# A nanobody against a TetR/AcrR family regulator

The starting design is a 119-residue nanobody that sits against helices of a TetR/AcrR family transcriptional regulator from Alphaproteobacteria. All structures here are modeled, so every effect on binding is a prediction, not a measurement.

Target: MTRKLAKSAISQKRVLDAAAKIFRDYGYAGTTMRTIADEANLKAGSIYYHYKSKDELISAVLDIGMHAVLDTVNSALAALPADADVRLRIETAIRAHLSAIIDIGDYTLATRRVIGQVPEAIRAQNMRLRDSYASLWQAILVDAQKRGEFRADANITLSRLFILGALNWTVEWFKPGGRTIDEVAHEFAAVVLDGLGKPDSAKPKAAPAKARATPRITV

Starting nanobody: QVQLQESGGGLVQSGGSLRLSCAASRNIFRNRSFGWYRQAPGNQRELVASILSFGYAYYVDSVKGRFTISRDIAENTVYLQMNSLNPEDTAVYYCKGFRIVDGIPLIYWGKGTQVTVSS

Backbone model:
Amino acid sequence: MTRKLAKSAISQKRVLDAAAKIFRDYGYAGTTMRTIADEANLKAGSIYYHYKSKDELISAVLDIGMHAVLDTVNSALAALPADADVRLRIETAIRAHLSAIIDIGDYTLATRRVIGQVPEAIRAQNMRLRDSYASLWQAILVDAQKRGEFRADANITLSRLFILGALNWTVEWFKPGGRTIDEVAHEFAAVVLDGLGKPDSAKPKAAPAKARATPRITV
Amino acid sequence: QVQLQESGGGLVQSGGSLRLSCAASRNIFRNRSFGWYRQAPGNQRELVASILSFGYAYYVDSVKGRFTISRDIAENTVYLQMNSLNPEDTAVYYCKGFRIVDGIPLIYWGKGTQVTVSS
């Protein structure tokens, strides 16, 4: 049994891909529906069949960008055995995140270019989706700490911001033909879990010196 | 061609409870995240809650502690249990799904179900 995607869905993808590229290159103010239509090799009327305005279109681009990351990470974690250890879960989440943002790179870069420029209502909706995704990472790291895999005094909120900041920036420097996504994910997981210091640099804690008793008048 | 259909809305007094359901025409809930959104008159749709495939859930602050999102894989259904309702919860509630099919991102919205909370 063969199922074909509707011609409309294929045309919509062409519009979205073109929009992501044009928003990436020219920003929100520098983008018009006509420039997107030209990039997609479509007449302007064909774009208006799918999207009534630039705002509706950039909202869709931002929405797809966030959902693609969330879906990819969620699916990758769901495929792990229930007893997967913390190292495997964190490396899997890192690899899936990196794979997603690189695979939809124009959407990721468009978002980074325009998020400060779009109307507040559009920015607010995107930020709520980002908060939902951030809560997934919060849960993973809190669970790892509860299992004793992280120091009890580790700041999970700061660690999450550090990790996601490093992952999201990869779209700016990652080049095909160099390191693979798997290599980057493995190294980033090692930094998160093991750090950069040599294990034998741990220092024995000196025992407190016994206080010498000296007769004195208490004040 | 995934279709989403919400049900379980209605009129309820402040402090009351409702349980919303979102049925999918296909098995799309396994290993996927889903979200409930709401739209009050004159406002844009806003995220209310989302569920991830391994049981973690996100709630916006205004509903945290009162609403619970859940799913039944066997029934192709996602639920939103809403407790301690107040008039500010009055809105049309929508479920939203997302899939990538043959490299094409697809977003699915249900038709919505009205929730009205009287004072």

Numbering is sequential along each chain, not by an antibody scheme. CDR1 lies along target Leu70 to Ala78, while CDR2 bridges Leu70, Asn74 and Leu77 to the stretch from Asp131 to Ala139. CDR3 covers target Asp63 to Asp71 and reaches Ile10 and Lys13, and the framework meets Gln125 and Arg128. Each mutant carries two nanobody substitutions and is compared with the running best, initially this design.

## Mutant 1

Ser33 to Glu replaces a small CDR1 residue resting on target Leu70, and Gly103 to Leu alters a CDR3 residue that grazes target Lys13. The pair is computed to be strongly unfavorable, with no reliable pose. Both add bulk, so crowding is plausible, but neither can be singled out.

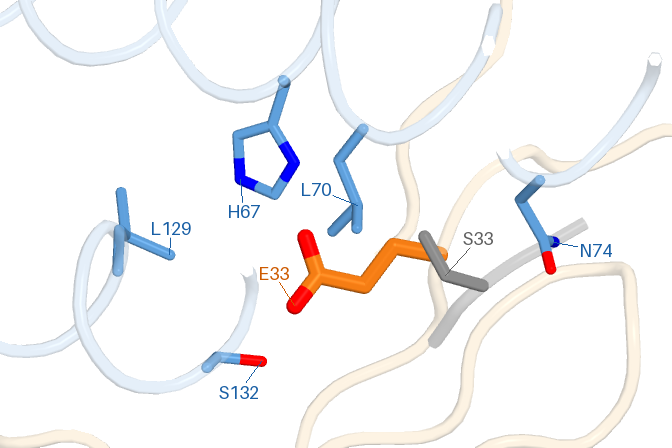
Ser33 to Glu laid onto the earlier pose near target Leu70 and Asn74, with the old side chain gray, the new one orange and target residues blue. Here and below, any dashes link polar atoms that lie close in one sampled model; the text counts only contacts that most of the models share.

## Mutant 2

Leu52 to Phe changes a CDR2 contact with target Leu70 and Leu136; Ile107 to Leu changes a CDR3 contact with target Asp63. This is computed to be favorable and becomes the running best. Phe52 keeps both leucines and adds Asn74, while Leu107 shifts to target Ile64 and His67. The ring may fill the space between helices better, and Leu107 may prefer less acidic neighbors.

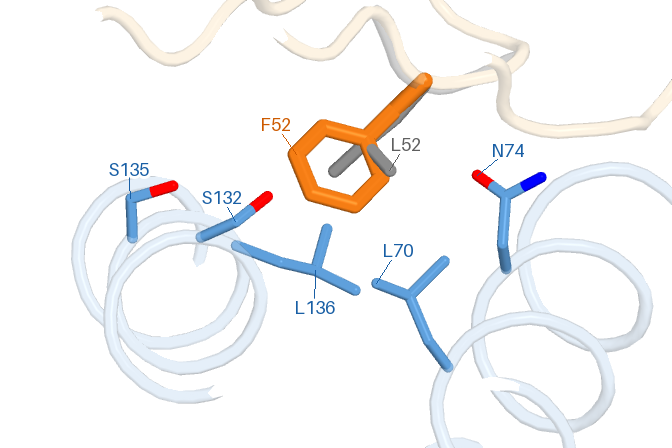
Leu52 to Phe among target Leu70, Asn74 and Leu136.

## Mutant 3

Phe54 to Leu and Tyr58 to Arg remove two CDR2 rings, the first lying on target Leu77 and Leu136, the second on Asp131, Ser132 and Ser135. Together they are computed to be highly unfavorable, and the nanobody finds no dependable placement. Arginine could in principle pair with Asp131, but lost ring packing may matter more.

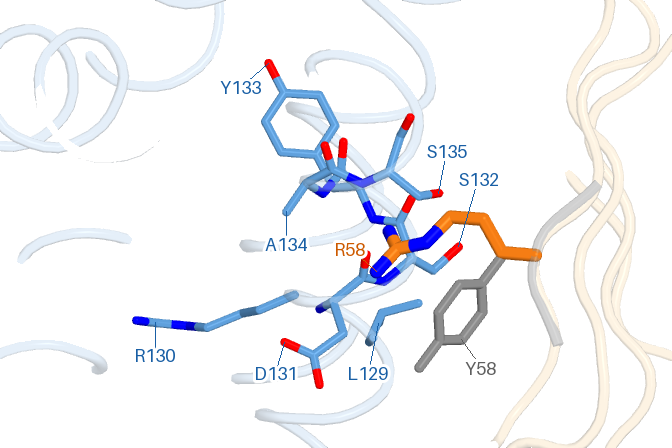
Tyr58 to Arg laid onto the earlier pose beside target Asp131, Ser132 and Ser135.

## Mutant 4

Tyr58 to Leu changes the same contact with target Asp131, Ser132 and Ser135. It comes with Ile104 to Phe, at a CDR3 position touching target Leu5 and Lys13. The result is computed to be strongly unfavorable. With no trustworthy pose, contacts cannot say which substitution is responsible.

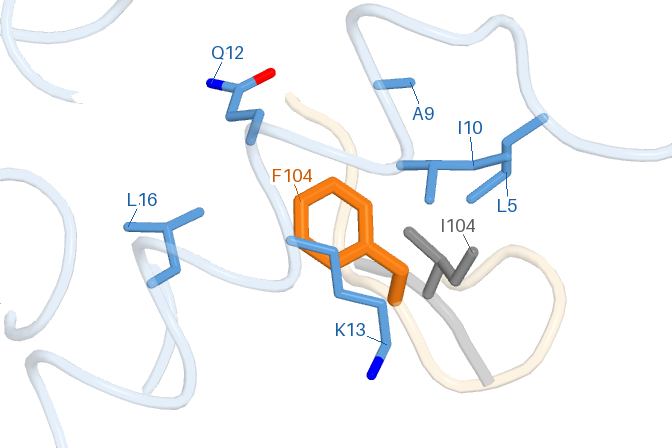
Ile104 to Phe near target Leu5, Ile10 and Lys13.

## Mutant 5

Ser53 to Thr adds a methyl to a CDR2 residue hydrogen-bonded to target Asn74, and Pro105 to Phe enlarges a CDR3 residue on target Lys13 and Ile64. Computed to be favorable, this mutant takes over as the running best. Thr53 keeps the backbone bond, loses the side-chain one, and packs against Asn74 and Ala78. Phe105 adds target Ile104 and Tyr107, so the gain probably comes from covering more nonpolar surface.

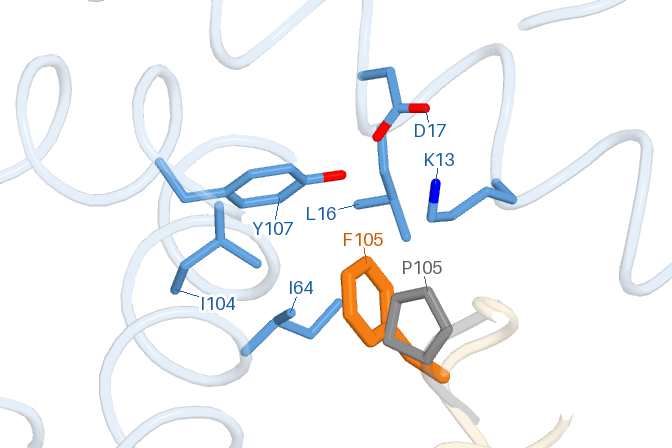
Pro105 to Phe among target Lys13, Ile64, Ile104 and Tyr107.

## Mutant 6

Arg32 to Asn replaces CDR1's salt bridge partner for target Asp71, which also hydrogen-bonds to Ser75. Phe98 to Trp enlarges the CDR3 ring on target His67, Ala68 and Asp71. The combination is computed to be very unfavorable, and no convincing pose emerges. Lost charge pairing, an oversized ring or both could be responsible.

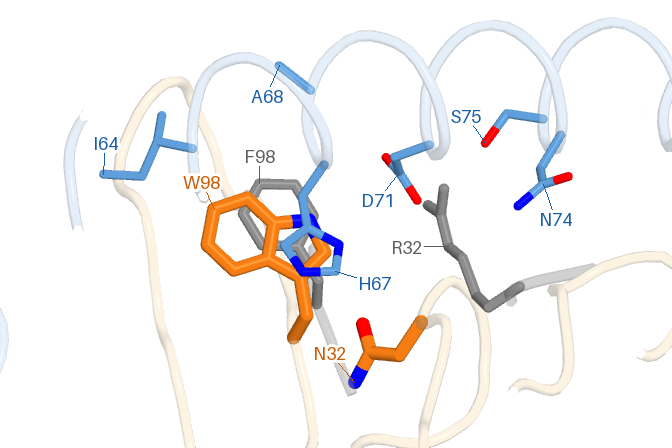
Phe98 to Trp and Arg32 to Asn near target His67, Ala68, Asp71 and Ser75.

## Mutant 7

Phe98 to Tyr adds a hydroxyl to the ring on target His67, Ala68 and Asp71, while Tyr108 to Glu changes a CDR3 residue with no consistent target contact. This is computed to be strongly unfavorable. Tyr98 hydrogen-bonds to His67 but leaves Ala68 and Asp71, apparently a poor trade. Glu108 stays off the interface, though it could disturb the loop.

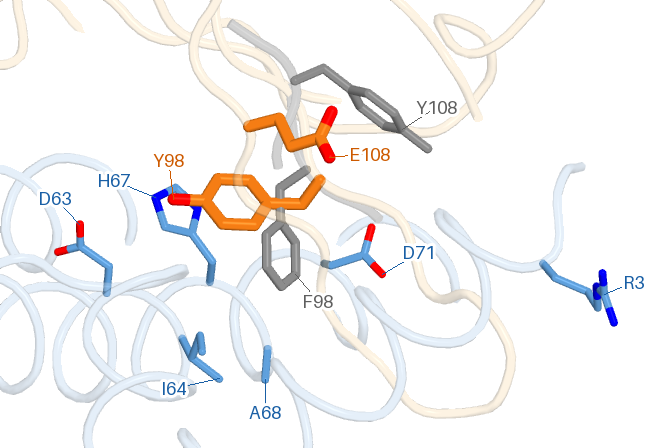
Phe98 to Tyr and Tyr108 to Glu, with target His67, Ala68 and Asp71.

## Mutant 8

Tyr58 to Met puts a flexible chain where a ring meets target Asp131, Ser132 and Ser135. Phe105 to Pro removes the ring on target Lys13, Ile64, Ile104 and Tyr107. The mutant is computed to be highly unfavorable, with no settled pose. Earlier designs docked with Pro105, so suspicion falls on Met58.

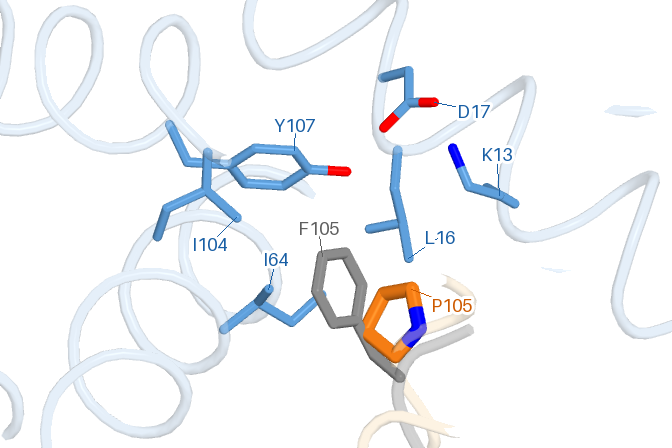
Phe105 to Pro near target Lys13, Ile64, Ile104 and Tyr107.

## Mutant 9

Phe52 to Leu and Leu107 to Ile restore two starting residues. Phe52 now touches target Leu70, Ser132 and Leu136, and Leu107 touches Ile64. The reversal is computed to be unfavorable. Leu52 retains only Leu136, whereas Ile107 still reaches Ile64, suggesting that position 52 matters more.

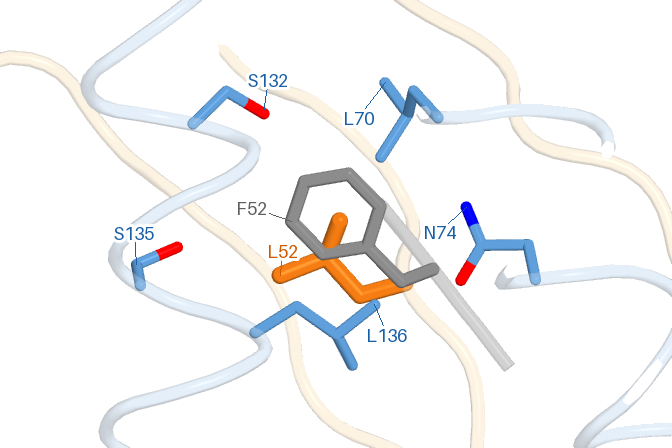
Phe52 to Leu among target Leu70, Ser132 and Leu136.

## Mutant 10

Asp102 to Gly alters a CDR3 residue that brushes target Thr2 and Leu5, and Phe105 to Pro again changes the contact with target Lys13, Ile64, Ile104 and Tyr107. These substitutions are computed to be unfavorable. Gly102 makes no lasting contact, and Pro105 cannot reach target Ile104 or Tyr107. That lost packing is the likelier cause, though glycine may also loosen the loop.

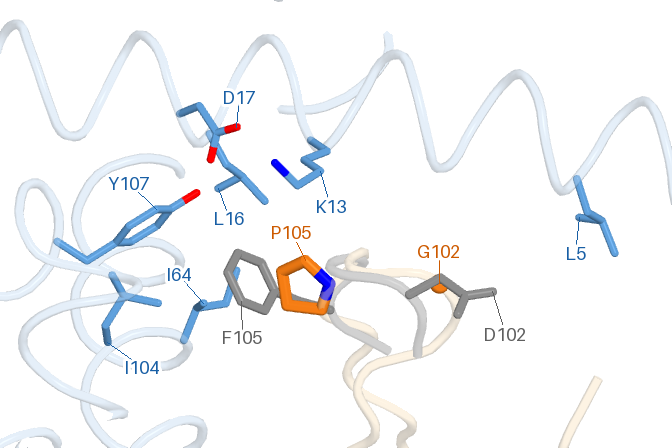
Phe105 to Pro and Asp102 to Gly, with target Leu5, Ile64, Ile104 and Tyr107.

## Mutant 11

Arg32 to Asn, at the residue bonded to target Asp71 and Ser75, is paired with Thr53 to Ser, at the one against Asn74 and Ala78. The effect is computed to be unfavorable. Asn32 loses both bonds and only skims Asn74; Ser53 regains a hydrogen bond but gives up packing. Either loss could count. Since a pose survives with Asn32, Trp98 probably contributed in mutant 6.

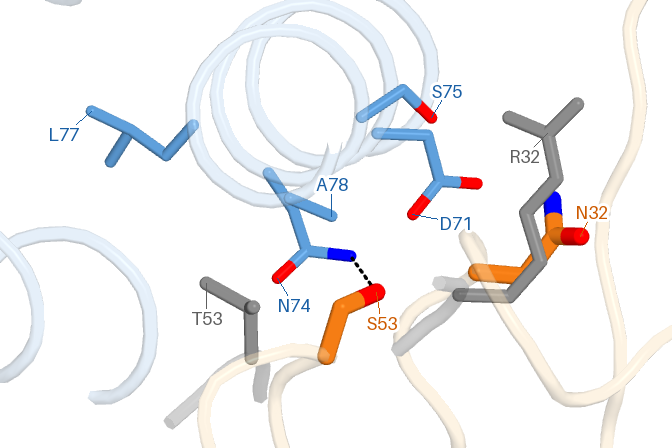
Thr53 to Ser and Arg32 to Asn along target Asp71, Asn74, Ser75 and Ala78.

## Mutant 12

Phe52 to Leu and Phe98 to Leu shrink the residues on target Leu70, Ser132 and Leu136 and on His67, Ala68 and Asp71, respectively. Removing both rings is computed to be strongly unfavorable, leaving the placement uncertain. Leu52 still docked in mutant 9, which points toward Leu98 or the combined loss.

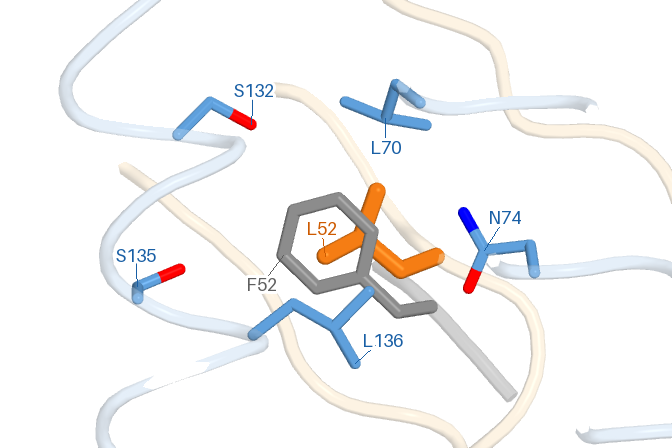
Phe52 to Leu beside target Leu70, Asn74 and Leu136.

## Mutant 13

Asn31 to Phe changes a CDR1 residue that touches target Ala78 and bonds to Asn74 through its backbone. Phe98 to Leu again alters the contact with target His67, Ala68 and Asp71. This too is computed to be strongly unfavorable, without a credible pose. Leu98 is the common factor with mutant 12, so Phe31 cannot be judged separately.

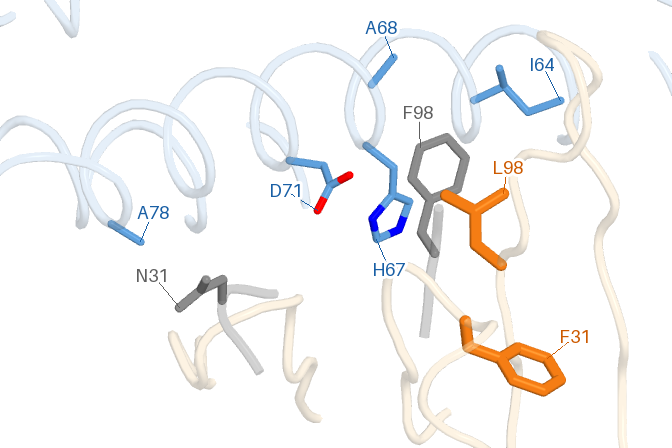
Phe98 to Leu and Asn31 to Phe, with target His67, Asp71 and Ala78.

## Mutant 14

Thr53 to Val swaps a hydroxyl for a methyl beside target Asn74 and Ala78. Tyr58 to His puts a smaller ring on target Asp131, Ser132 and Ser135. The pair is computed to be favorable and is carried forward as the running best. Val53 keeps the backbone bond and adds Leu77, while His58 keeps its packing and hydrogen-bonds to Ser135. Each seems matched to its surroundings, one largely nonpolar and the other polar, and either may supply the gain.

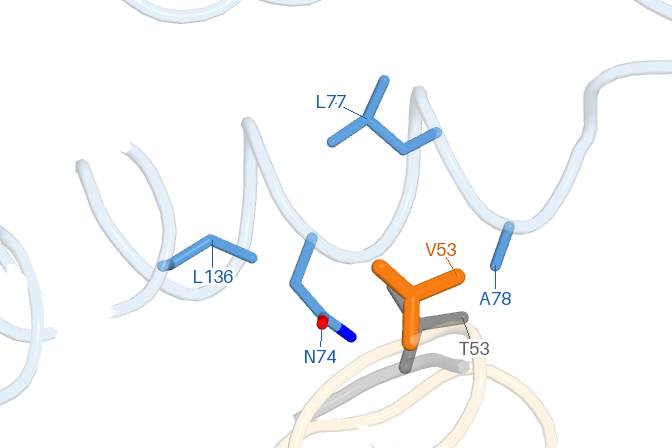
Thr53 to Val against target Asn74, Leu77 and Ala78.

## Mutant 15

His58 to Phe changes the ring that packs on target Asp131, Ser132 and Ser135 and bonds to the last. Arg99 to His alters a CDR3 residue in marginal contact with target Asp71. The change is computed to be about neutral, so the running best stands. Phe58 keeps the packing without the hydrogen bond, and His99 remains peripheral. The flat ring therefore seems more important than the bond.

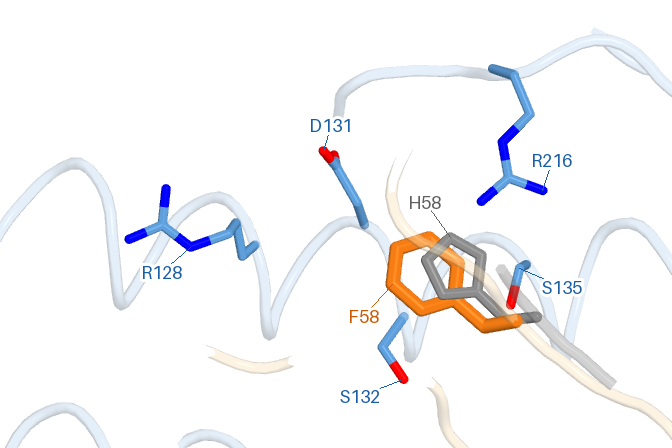
His58 to Phe beside target Asp131, Ser132 and Ser135.

## Mutant 16

Phe98 to Lys brings a charge to the site on target His67, Ala68 and Asp71, and Arg99 to Tyr removes one from the fringe of Asp71. The outcome is computed to be highly unfavorable. Lys98 forms a salt bridge with Asp71 but loses Ala68, and Tyr99 only grazes target Ala9. Nanobody Arg32, Ile100 and Gly103 also lose contacts, so the new bridge apparently cannot replace the ring's fit.

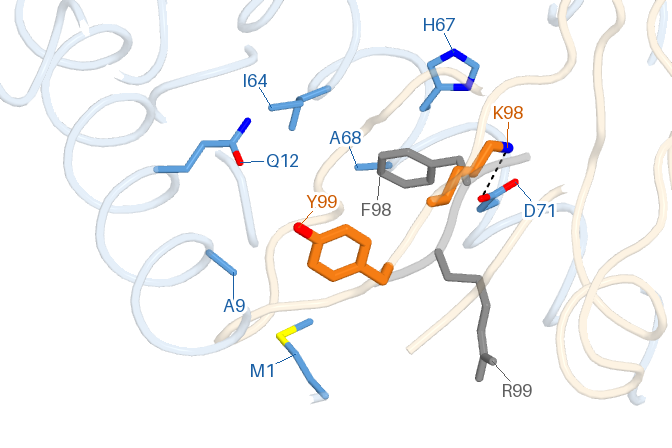
Phe98 to Lys and Arg99 to Tyr, with target Ala9, His67, Ala68 and Asp71.

## Mutant 17

Phe98 to Val shortens the side chain on target His67, Ala68 and Asp71, while Tyr108 to Asp changes a residue without a stable target contact. The mutant is computed to be strongly unfavorable. Val98 scarcely reaches His67, Asp108 stays off the target, and nanobody Gly103 and Phe105 lose target Lys13. Valine is probably too small to seat CDR3, though Asp108 may contribute.

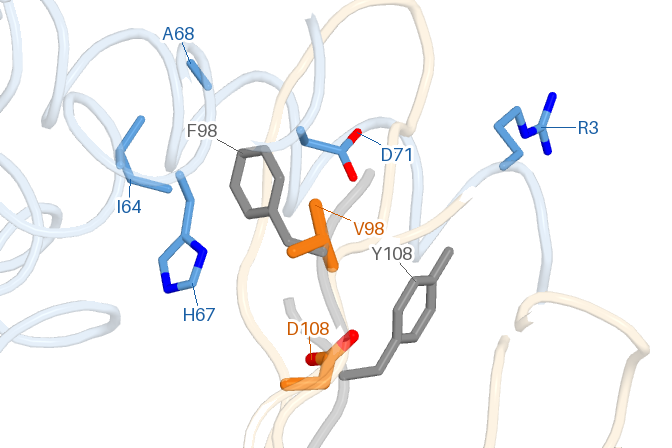
Phe98 to Val and Tyr108 to Asp, with target His67, Ala68 and Asp71.

## What the target wants from a binder

The best design overall is mutant 14, which differs from the start by Phe52, Val53, His58, Phe105 and Leu107. It is computed to be far more favorable than the start, with a confidently modeled interface.

Final nanobody: QVQLQESGGGLVQSGGSLRLSCAASRNIFRNRSFGWYRQAPGNQRELVASIFVFGYAHYVDSVKGRFTISRDIAENTVYLQMNSLNPEDTAVYYCKGFRIVDGIFLLYWGKGTQVTVSS

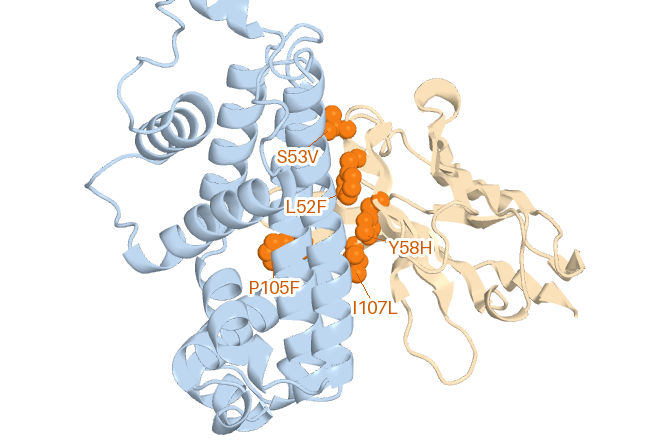
The final complex, with the target pale blue, the nanobody pale orange and side chains that differ from the start as orange spheres.

The predictions favor phenylalanine at three nanobody positions: 52 between target Leu70 and Leu136, 98 on target His67, Ala68 and Asp71, and 105 against target Ile64, Ile104 and Tyr107. Position 53 suits a small branched side chain near target Leu77 and Ala78, and 58 suits an aromatic ring over target Asp131, Ser132 and Ser135. Polar anchors accompany this packing: nanobody Arg32 with target Asp71, nanobody Lys96 with target Asp63 and His67, and the backbone of position 53 with target Asn74.

The predictions argue most against replacing Phe98, since every mutant with Trp, Tyr, Leu, Lys or Val there is computed to be strongly unfavorable. They also discourage Arg, Leu or Met at 58, smaller residues at 52 and 105, and trading packing for a single new polar bond. Because substitutions always come in pairs, these preferences are inferences, firmest where the same pattern recurs with different partners.